Student: What sequences are we working with?

Tutor: The target is a YheE family protein from Bacillaceae: MISHFTYERLFSNSEIPGWKINFFYKQRPYSGIYHSNGRIEWLLEAPDLENAANIESYIHELMLYHVYE

The starting design is a 92-residue minibinder: SPVSVEEIPQFLMDIHRQGGPNGIDAAAQDPGALRKLADLVYRSDLSEDVKEELLDLLNKALSSDDEEERKEAFRAVVREAMRAYRARARAQ

Predicted complex (target, then binder):
């Protein structure tokens, strides 16, 4: 379960557009860049292997809702 | 066979997982992807008004000669489909 999800478009006129994302998962903070090709670049620590698939799947769903609002 | 409410969001989610927003824009240029989504919409249990709107937008994406018009139409498909399924999820 992801909480306190925020997103901010990074370089609206850039050749490499993306979103800065921030959230909590199991009370740990995460910060990353969601790229326009769907790759997630982690700015702090990356999720553990046991949590990574769940976190990334939920992020893709959240971004699917937010990008096209 | 019947298409569940979740098959349309899952189709869009798979595109997003593979290529993010660029993948969605690429799908707008792919008649195979557009026809598959149209089939899912047609066979779904969404309301007839929602189906009509989505199918009209998909037909615009299938028929337009302008790449940007196809992207805009498909982005509208994504927006309206996800709004419809979000509303259903809240009602459950």
């Amino acid at each position: 379960m992801i909480s306190h999800f925020t997103y901010e478009r990074l370089f609206s006129n850039s050749e490499i557009p993306g979103w800065k994302i921030n959230f909590f998962y199991k009370q740990r903070p995460y910060s990353g860049i969601y790229h326009s090709n769907g790759r997630i670049e982690w700015l702090l620590e990356a999720p553990d292997l046991e949590n990574a698939a769940n976190i990334e799947s939920y992020i893709h769903e959240l971004m699917l809702y937010h990008v096209y609002e | 066979s019947p298409v569940s409410v979740e098959e349309i969001p899952q189709f869009l989610m798979d595109i997003h997982r593979q290529g993010g927003p660029n993948g969605i824009d690429a799908a707008a240029q792919d008649p195979g992807a557009l026809r598959k989504l149209a089939d899912l919409v047609y066979r779904s249990d969404l309301s007839e008004d929602v189906k009509e709107e989505l199918l009209d937008l998909l037909n615009k994406a299938l028929s337009s000669d302008d790449e940007e018009e196809r992207k805009e139409a498909f982005r509208a498909v994504v927006r309206e489909a996800m709004r419809a399924y979000r509303a259903r999820a809240r009602a459950q």

Student: Where do they meet?

Tutor: The target offers a helical stretch with Ser57, His60, Glu61, Met63, Leu64, Tyr65, Val67 and Tyr68, followed by Glu69. Nearby are the strand residues Trp19, Tyr34, His35 and Gly38, and a loop with Ser36 and Asn37. The binder meets them with its first, second and fifth helices. All structures and outcomes here are computed predictions, with no experimental check.

Student: Mutations are always in the binder, and each mutant is compared with the working design, the best so far. What does Met82→Trp do?

Tutor: It is predicted to bind worse. Met82, in the fifth helix, lies against the target's Leu64 and Tyr65. The mutant cannot be placed reliably on the target, so its contacts are unknown, but a broad, rigid ring may not fit where a flexible chain does.

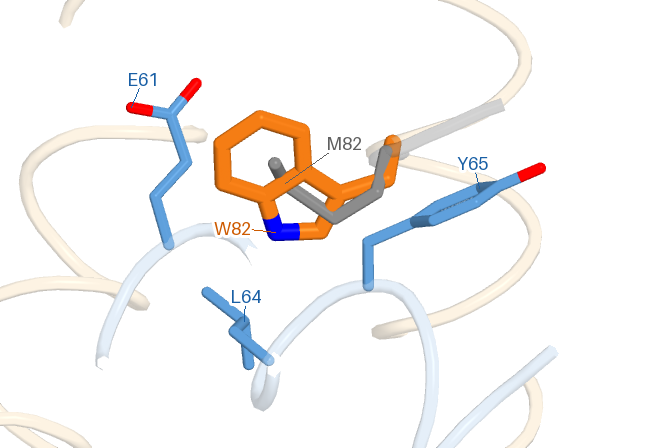
Met82→Trp near the target's Glu61, Leu64 and Tyr65, with the old side chain gray, the new one orange and target residues blue. These views use one predicted model apiece and draw its polar contacts as dashes; the text follows the consensus of the predictions, so the two can differ.

Student: And Arg17→Gln + Pro21→Leu?

Tutor: Predicted binding is weaker. In the first helix, Arg17 hydrogen-bonds to the target's Ser57 and touches His60. In the second, Pro21 rests against the target's Trp19, Ser36 and Val67. Glutamine has less reach and leucine lacks proline's rigidity. Either could matter, and the mutant's position is too uncertain to tell.

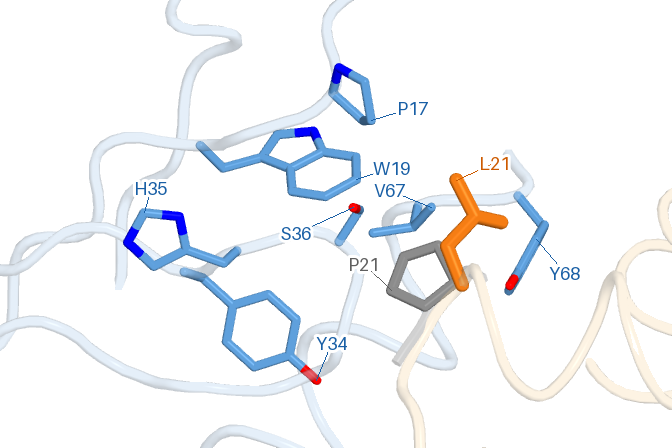
Pro21→Leu with the target's Trp19, Tyr34, Ser36 and Val67.

Student: What about Gly20→Phe?

Tutor: Predicted affinity decreases. Gly20 sits in a binder loop, just grazing the target's Tyr34, Ser36, Asn37 and Gly38. No dependable arrangement emerges with phenylalanine, perhaps because the ring has no room.

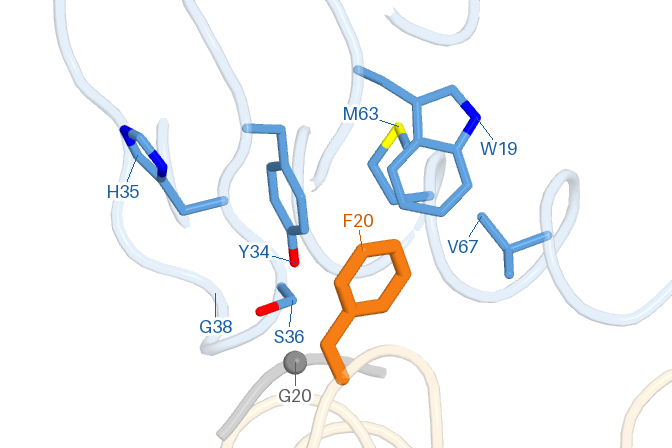
Gly20→Phe with the target's Trp19, Tyr34, Ser36 and Gly38.

Student: How does Gly20→Thr fare?

Tutor: This too is predicted to bind worse, with no clear placement. Threonine is much smaller and is polar, so the trouble probably goes beyond a bulky ring. The loop may need glycine's close approach to the target, or backbone angles that other residues adopt poorly.

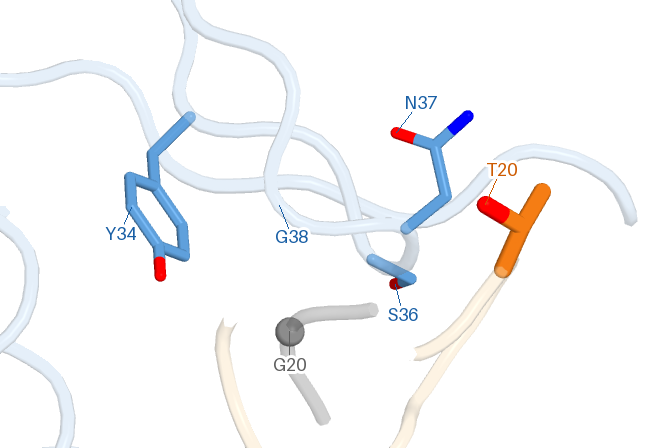
Gly20→Thr, overlaid on the working design's pose, near the target's Tyr34, Ser36, Asn37 and Gly38.

Student: What happens with Gly20→Ala + Arg75→Leu?

Tutor: Predicted binding weakens, and the complex is uncertain. Even alanine's methyl group might disturb the loop. But Arg75, in the fifth helix, lies along the target's Tyr68, and leucine removes a long, charged side chain suited to an aromatic ring. The two effects cannot be separated.

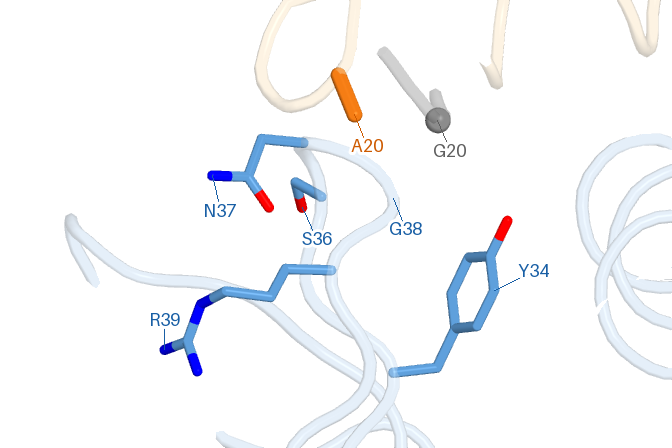
Gly20→Ala, superimposed on the working design's pose, beside the target's Tyr34 and Ser36 to Arg39.

Student: And Gly19→Phe + Val78→Glu?

Tutor: The pair lowers predicted affinity and leaves the binding geometry unresolved. Gly19 ends the first helix, brushing the target's Ser36, Asn37 and Gly38, while Val78 in the fifth touches Tyr68. Crowding at the first spot or a charge in the second, a hydrophobic contact, could be responsible.

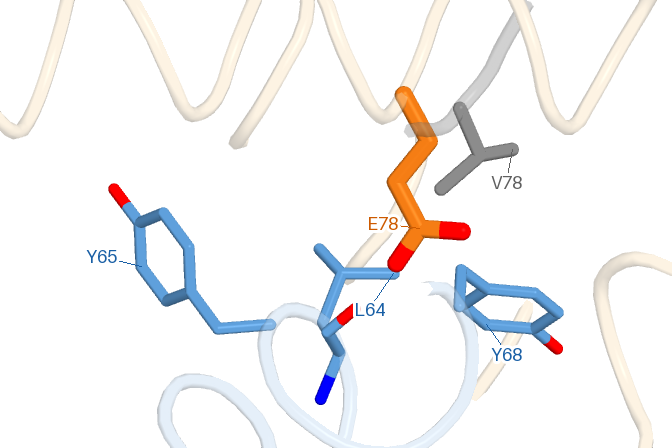
Val78→Glu, overlaid on the working design's pose, with the target's Leu64, Tyr65 and Tyr68.

Student: What does Met82→Arg give?

Tutor: Weaker predicted binding, without a trustworthy structure. Arginine is flexible like methionine, but its charged tip is probably a poor match for the target's Leu64 and Tyr65. Together with tryptophan, this suggests that both shape and hydrophobicity count here.

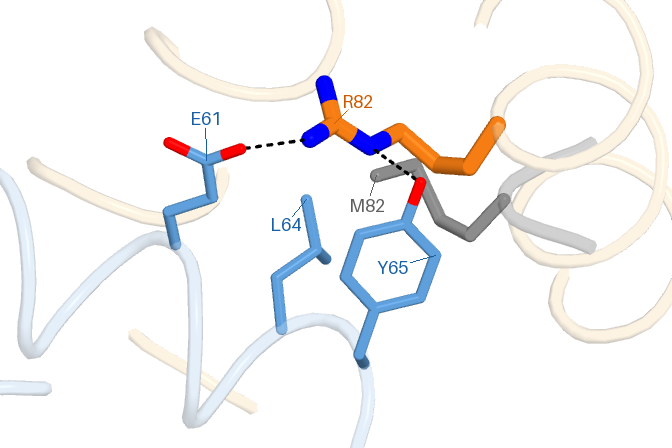
Met82→Arg beside the target's Glu61, Leu64 and Tyr65.

Student: How about Gly19→Leu + Gly20→His?

Tutor: That mutant is predicted to bind worse and finds no definite position. Both glycines skim the target around Ser36 to Gly38, so added side chains may obstruct the approach. The earlier Gly20 mutants make that position a suspect, while Gly19's share is unknown.

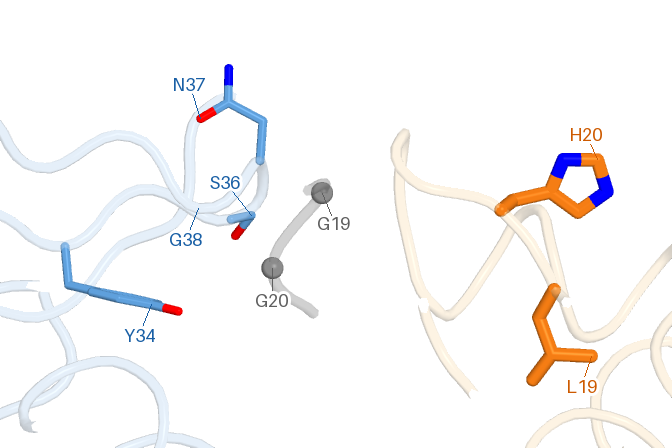
Gly19→Leu + Gly20→His, set on the working design's pose, near the target's Tyr34, Ser36, Asn37 and Gly38.

Student: And Ile24→Val?

Tutor: Predicted binding is about the same. Ile24, in the second helix, contacts the target's Tyr68, and valine, one carbon smaller but still branched and hydrophobic, does likewise. Elsewhere the binder's Arg17 loses its hydrogen bond to the target's Ser57, with no evident net cost. The starting sequence remains the working design.

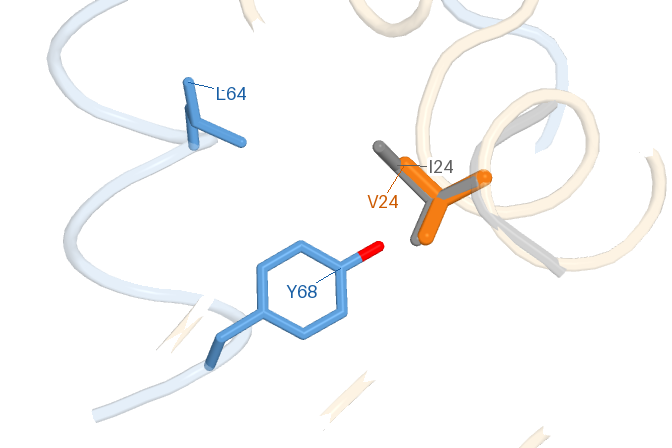
Ile24→Val with the target's Leu64 and Tyr68.

Student: What comes of Pro21→Ala?

Tutor: Predicted affinity drops, and the model cannot settle on a complex. This time the proline changes alone, so the loss belongs to it. Its ring probably both covers the target's Trp19, Ser36 and Val67 and steadies the start of the second helix.

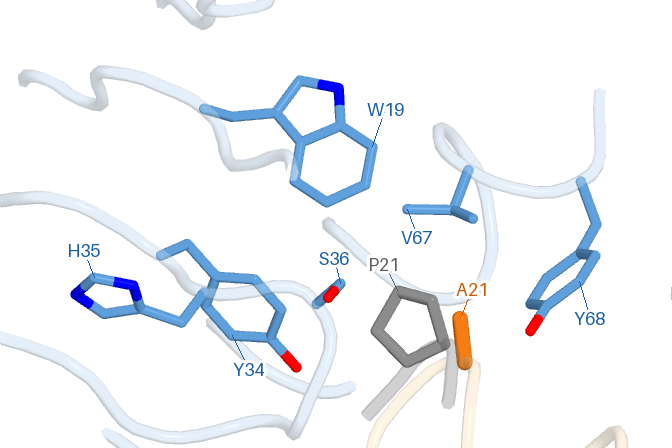
Pro21→Ala among the target's Trp19, Tyr34, Ser36 and Val67.

Student: What about Ala27→Leu?

Tutor: It is predicted to bind better, and becomes the working design. Neither residue at this second-helix position makes a lasting contact with the target, so direct contacts do not explain the gain. The binder's His16 does acquire a hydrogen bond to the target's Tyr68. Leucine might adjust the binder's own packing, but that is an inference.

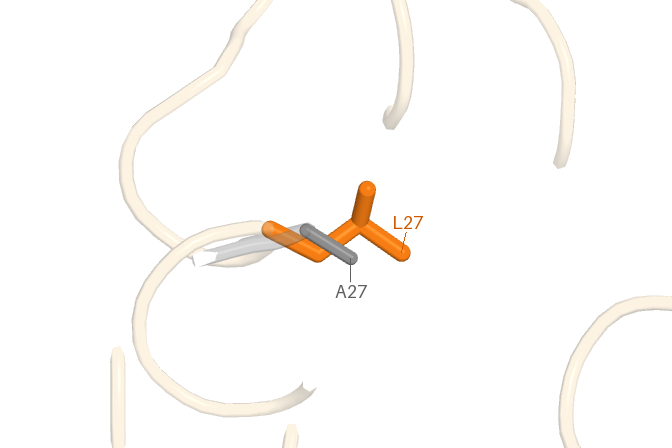
Ala27→Leu, with no target residue near enough to be shown.

Student: And Gln18→Thr + Asn22→Leu?

Tutor: Predicted binding is far weaker, with no reliable placement. Gln18, in the first helix, only brushes the target's Asn37. Asn22, in the second, touches the target's Ser36 and forms a backbone-to-backbone hydrogen bond with it. Leucine could in principle keep that bond, but either mutation might reshape the turn that presents it.

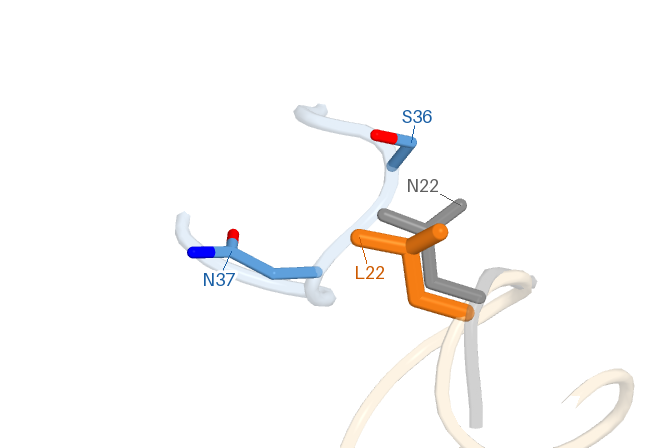
Asn22→Leu next to the target's Ser36 and Asn37.

Student: What does Gly20→Gln + Ile24→Val do?

Tutor: Predicted affinity falls sharply, and the complex is again unresolved. Valine alone kept the contact with the target's Tyr68 and changed little, though that was before Leu27. Glutamine is therefore the likelier cause, in line with the other replacements of Gly20.

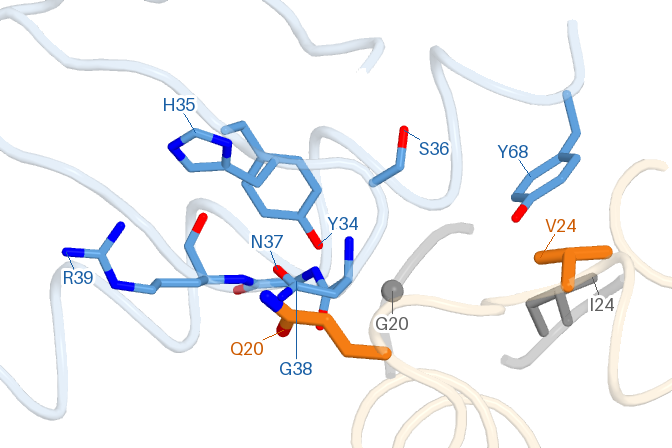
Gly20→Gln + Ile24→Val, overlaid on the working design's pose, with the target's Tyr34 to Arg39 and Tyr68.

Student: And Ile24→Thr + Met82→Val?

Tutor: This mutant is predicted to bind far worse. Threonine puts a hydroxyl where isoleucine met the target's Tyr68, and valine may be too short to reach Leu64 and Tyr65 as methionine does. Both could erode the hydrophobic surface, but no dependable structure shows it, and neither is tested alone.

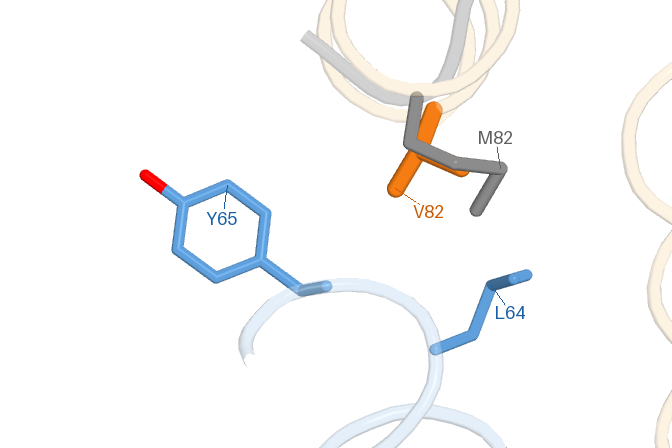
Met82→Val facing the target's Leu64 and Tyr65.

Student: How does His16→Phe turn out?

Tutor: Predicted binding is far stronger, so it joins Leu27 in the working design. His16, in the first helix, hydrogen-bonds to the target's Tyr34 and Tyr68, and lies against both of them, Met63 and Leu64. Phenylalanine gives up the hydrogen bonds, keeps the other contacts and adds His60, while the binder's Val78 loses touch with Leu64. This largely hydrophobic pocket seems to prefer a nonpolar ring. Burying histidine means stripping away its water, a cost its hydrogen bonds may not repay.

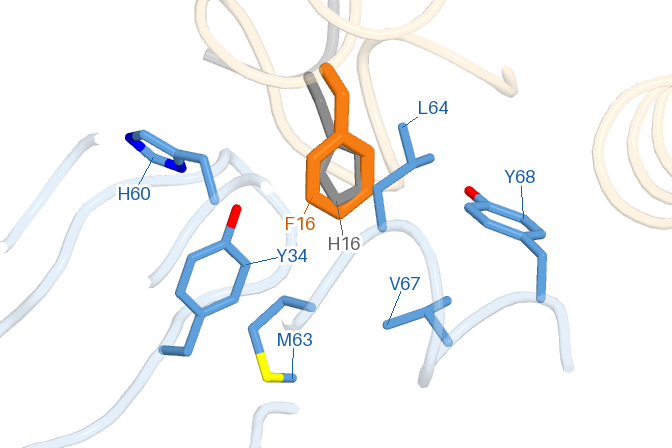
His16→Phe amid the target's Tyr34, His60, Met63, Leu64, Val67 and Tyr68.

Student: What about Pro9→Lys + Met13→Leu?

Tutor: Predicted affinity increases, and both are carried forward. Pro9, in the first helix, has no stable contact, whereas lysine reaches the target's Glu61 and forms a salt bridge. A turn along, Leu13 touches the target's His60, Glu61 and Leu64, just as methionine did. The charge pair is an appealing explanation, but removing a helical proline or improving the fit at position 13 could also contribute, and neither mutation is tested separately.

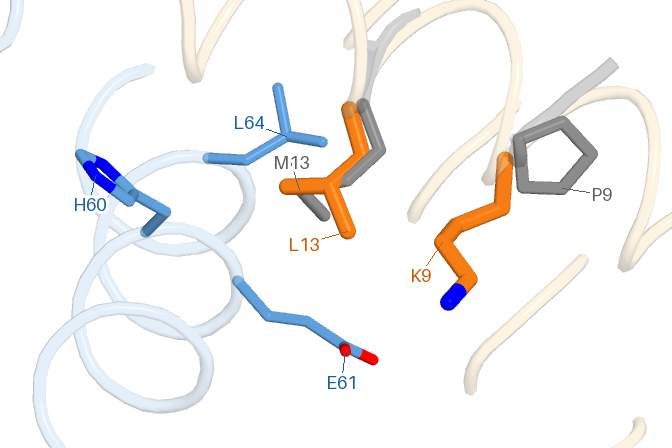
Pro9→Lys + Met13→Leu with the target's His60, Glu61 and Leu64.

Student: And Met82→Phe?

Tutor: It is predicted to bind worse, so methionine stays. The ring keeps the contact with the target's Tyr65 but loses Leu64, and the binder's Lys9 no longer nestles against Glu61. Hydrophobicity alone appears insufficient: methionine's slender, flexible chain may be what lets it meet Leu64 and Tyr65 together.

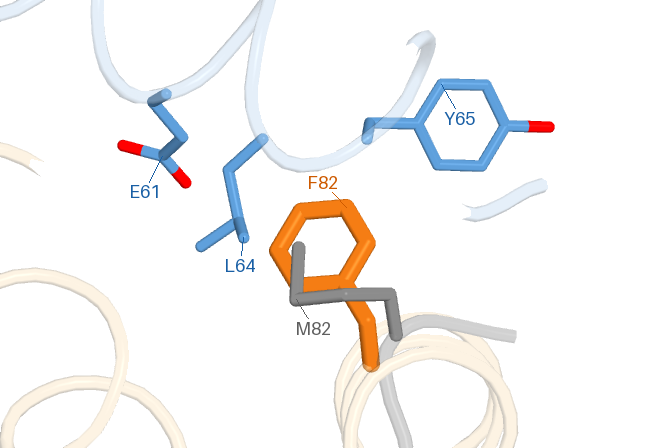
Met82→Phe near the target's Glu61, Leu64 and Tyr65.

Student: Which design comes out best overall?

Tutor: The one carrying Pro9→Lys + Met13→Leu + His16→Phe + Ala27→Leu. It is predicted to bind far better than the start, and its interface is modelled with confidence. Its sequence is: SPVSVEEIKQFLLDIFRQGGPNGIDALAQDPGALRKLADLVYRSDLSEDVKEELLDLLNKALSSDDEEERKEAFRAVVREAMRAYRARARAQ

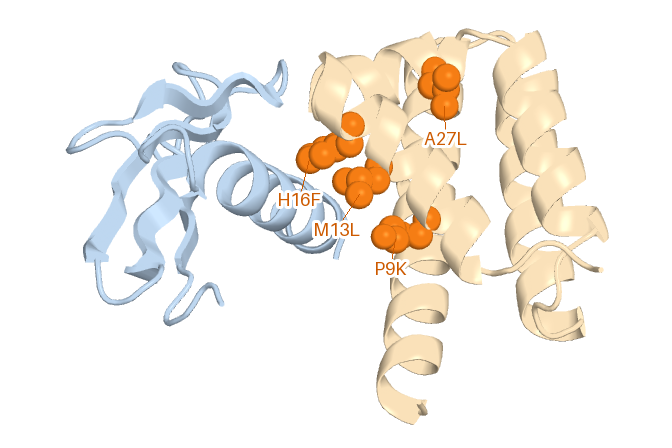
The whole final complex, with the target pale blue, the binder pale orange and the side chains that differ from the start as orange spheres.

Student: So what does this target want from a binder?

Tutor: The predictions favor a hydrophobic center. Its clearest feature is the binder's Phe16, a nonpolar ring among the target's Tyr34, His60, Met63, Leu64 and Tyr68, with Leu13 alongside. Position 82 favors methionine against the target's Leu64 and Tyr65. The binder's Ile24, Val78, Arg75 and Arg79 surround the target's Tyr68, and Arg86 meets Tyr65. Valine also serves at position 24, and leucine is favored at 27, away from the target.

Around that center, the best design has polar partners: Lys9 for the target's Glu61, Arg17 for Ser57, and the backbone of Asn22 for Ser36, though their individual worth is not established. The predictions also favor keeping the binder's Gly20 and Pro21 where it turns past the target's Trp19 and Ser36. They argue against adding a side chain at 20, replacing the proline at 21, putting an aromatic ring or arginine at 82, or keeping histidine at 16 for the sake of its hydrogen bonds.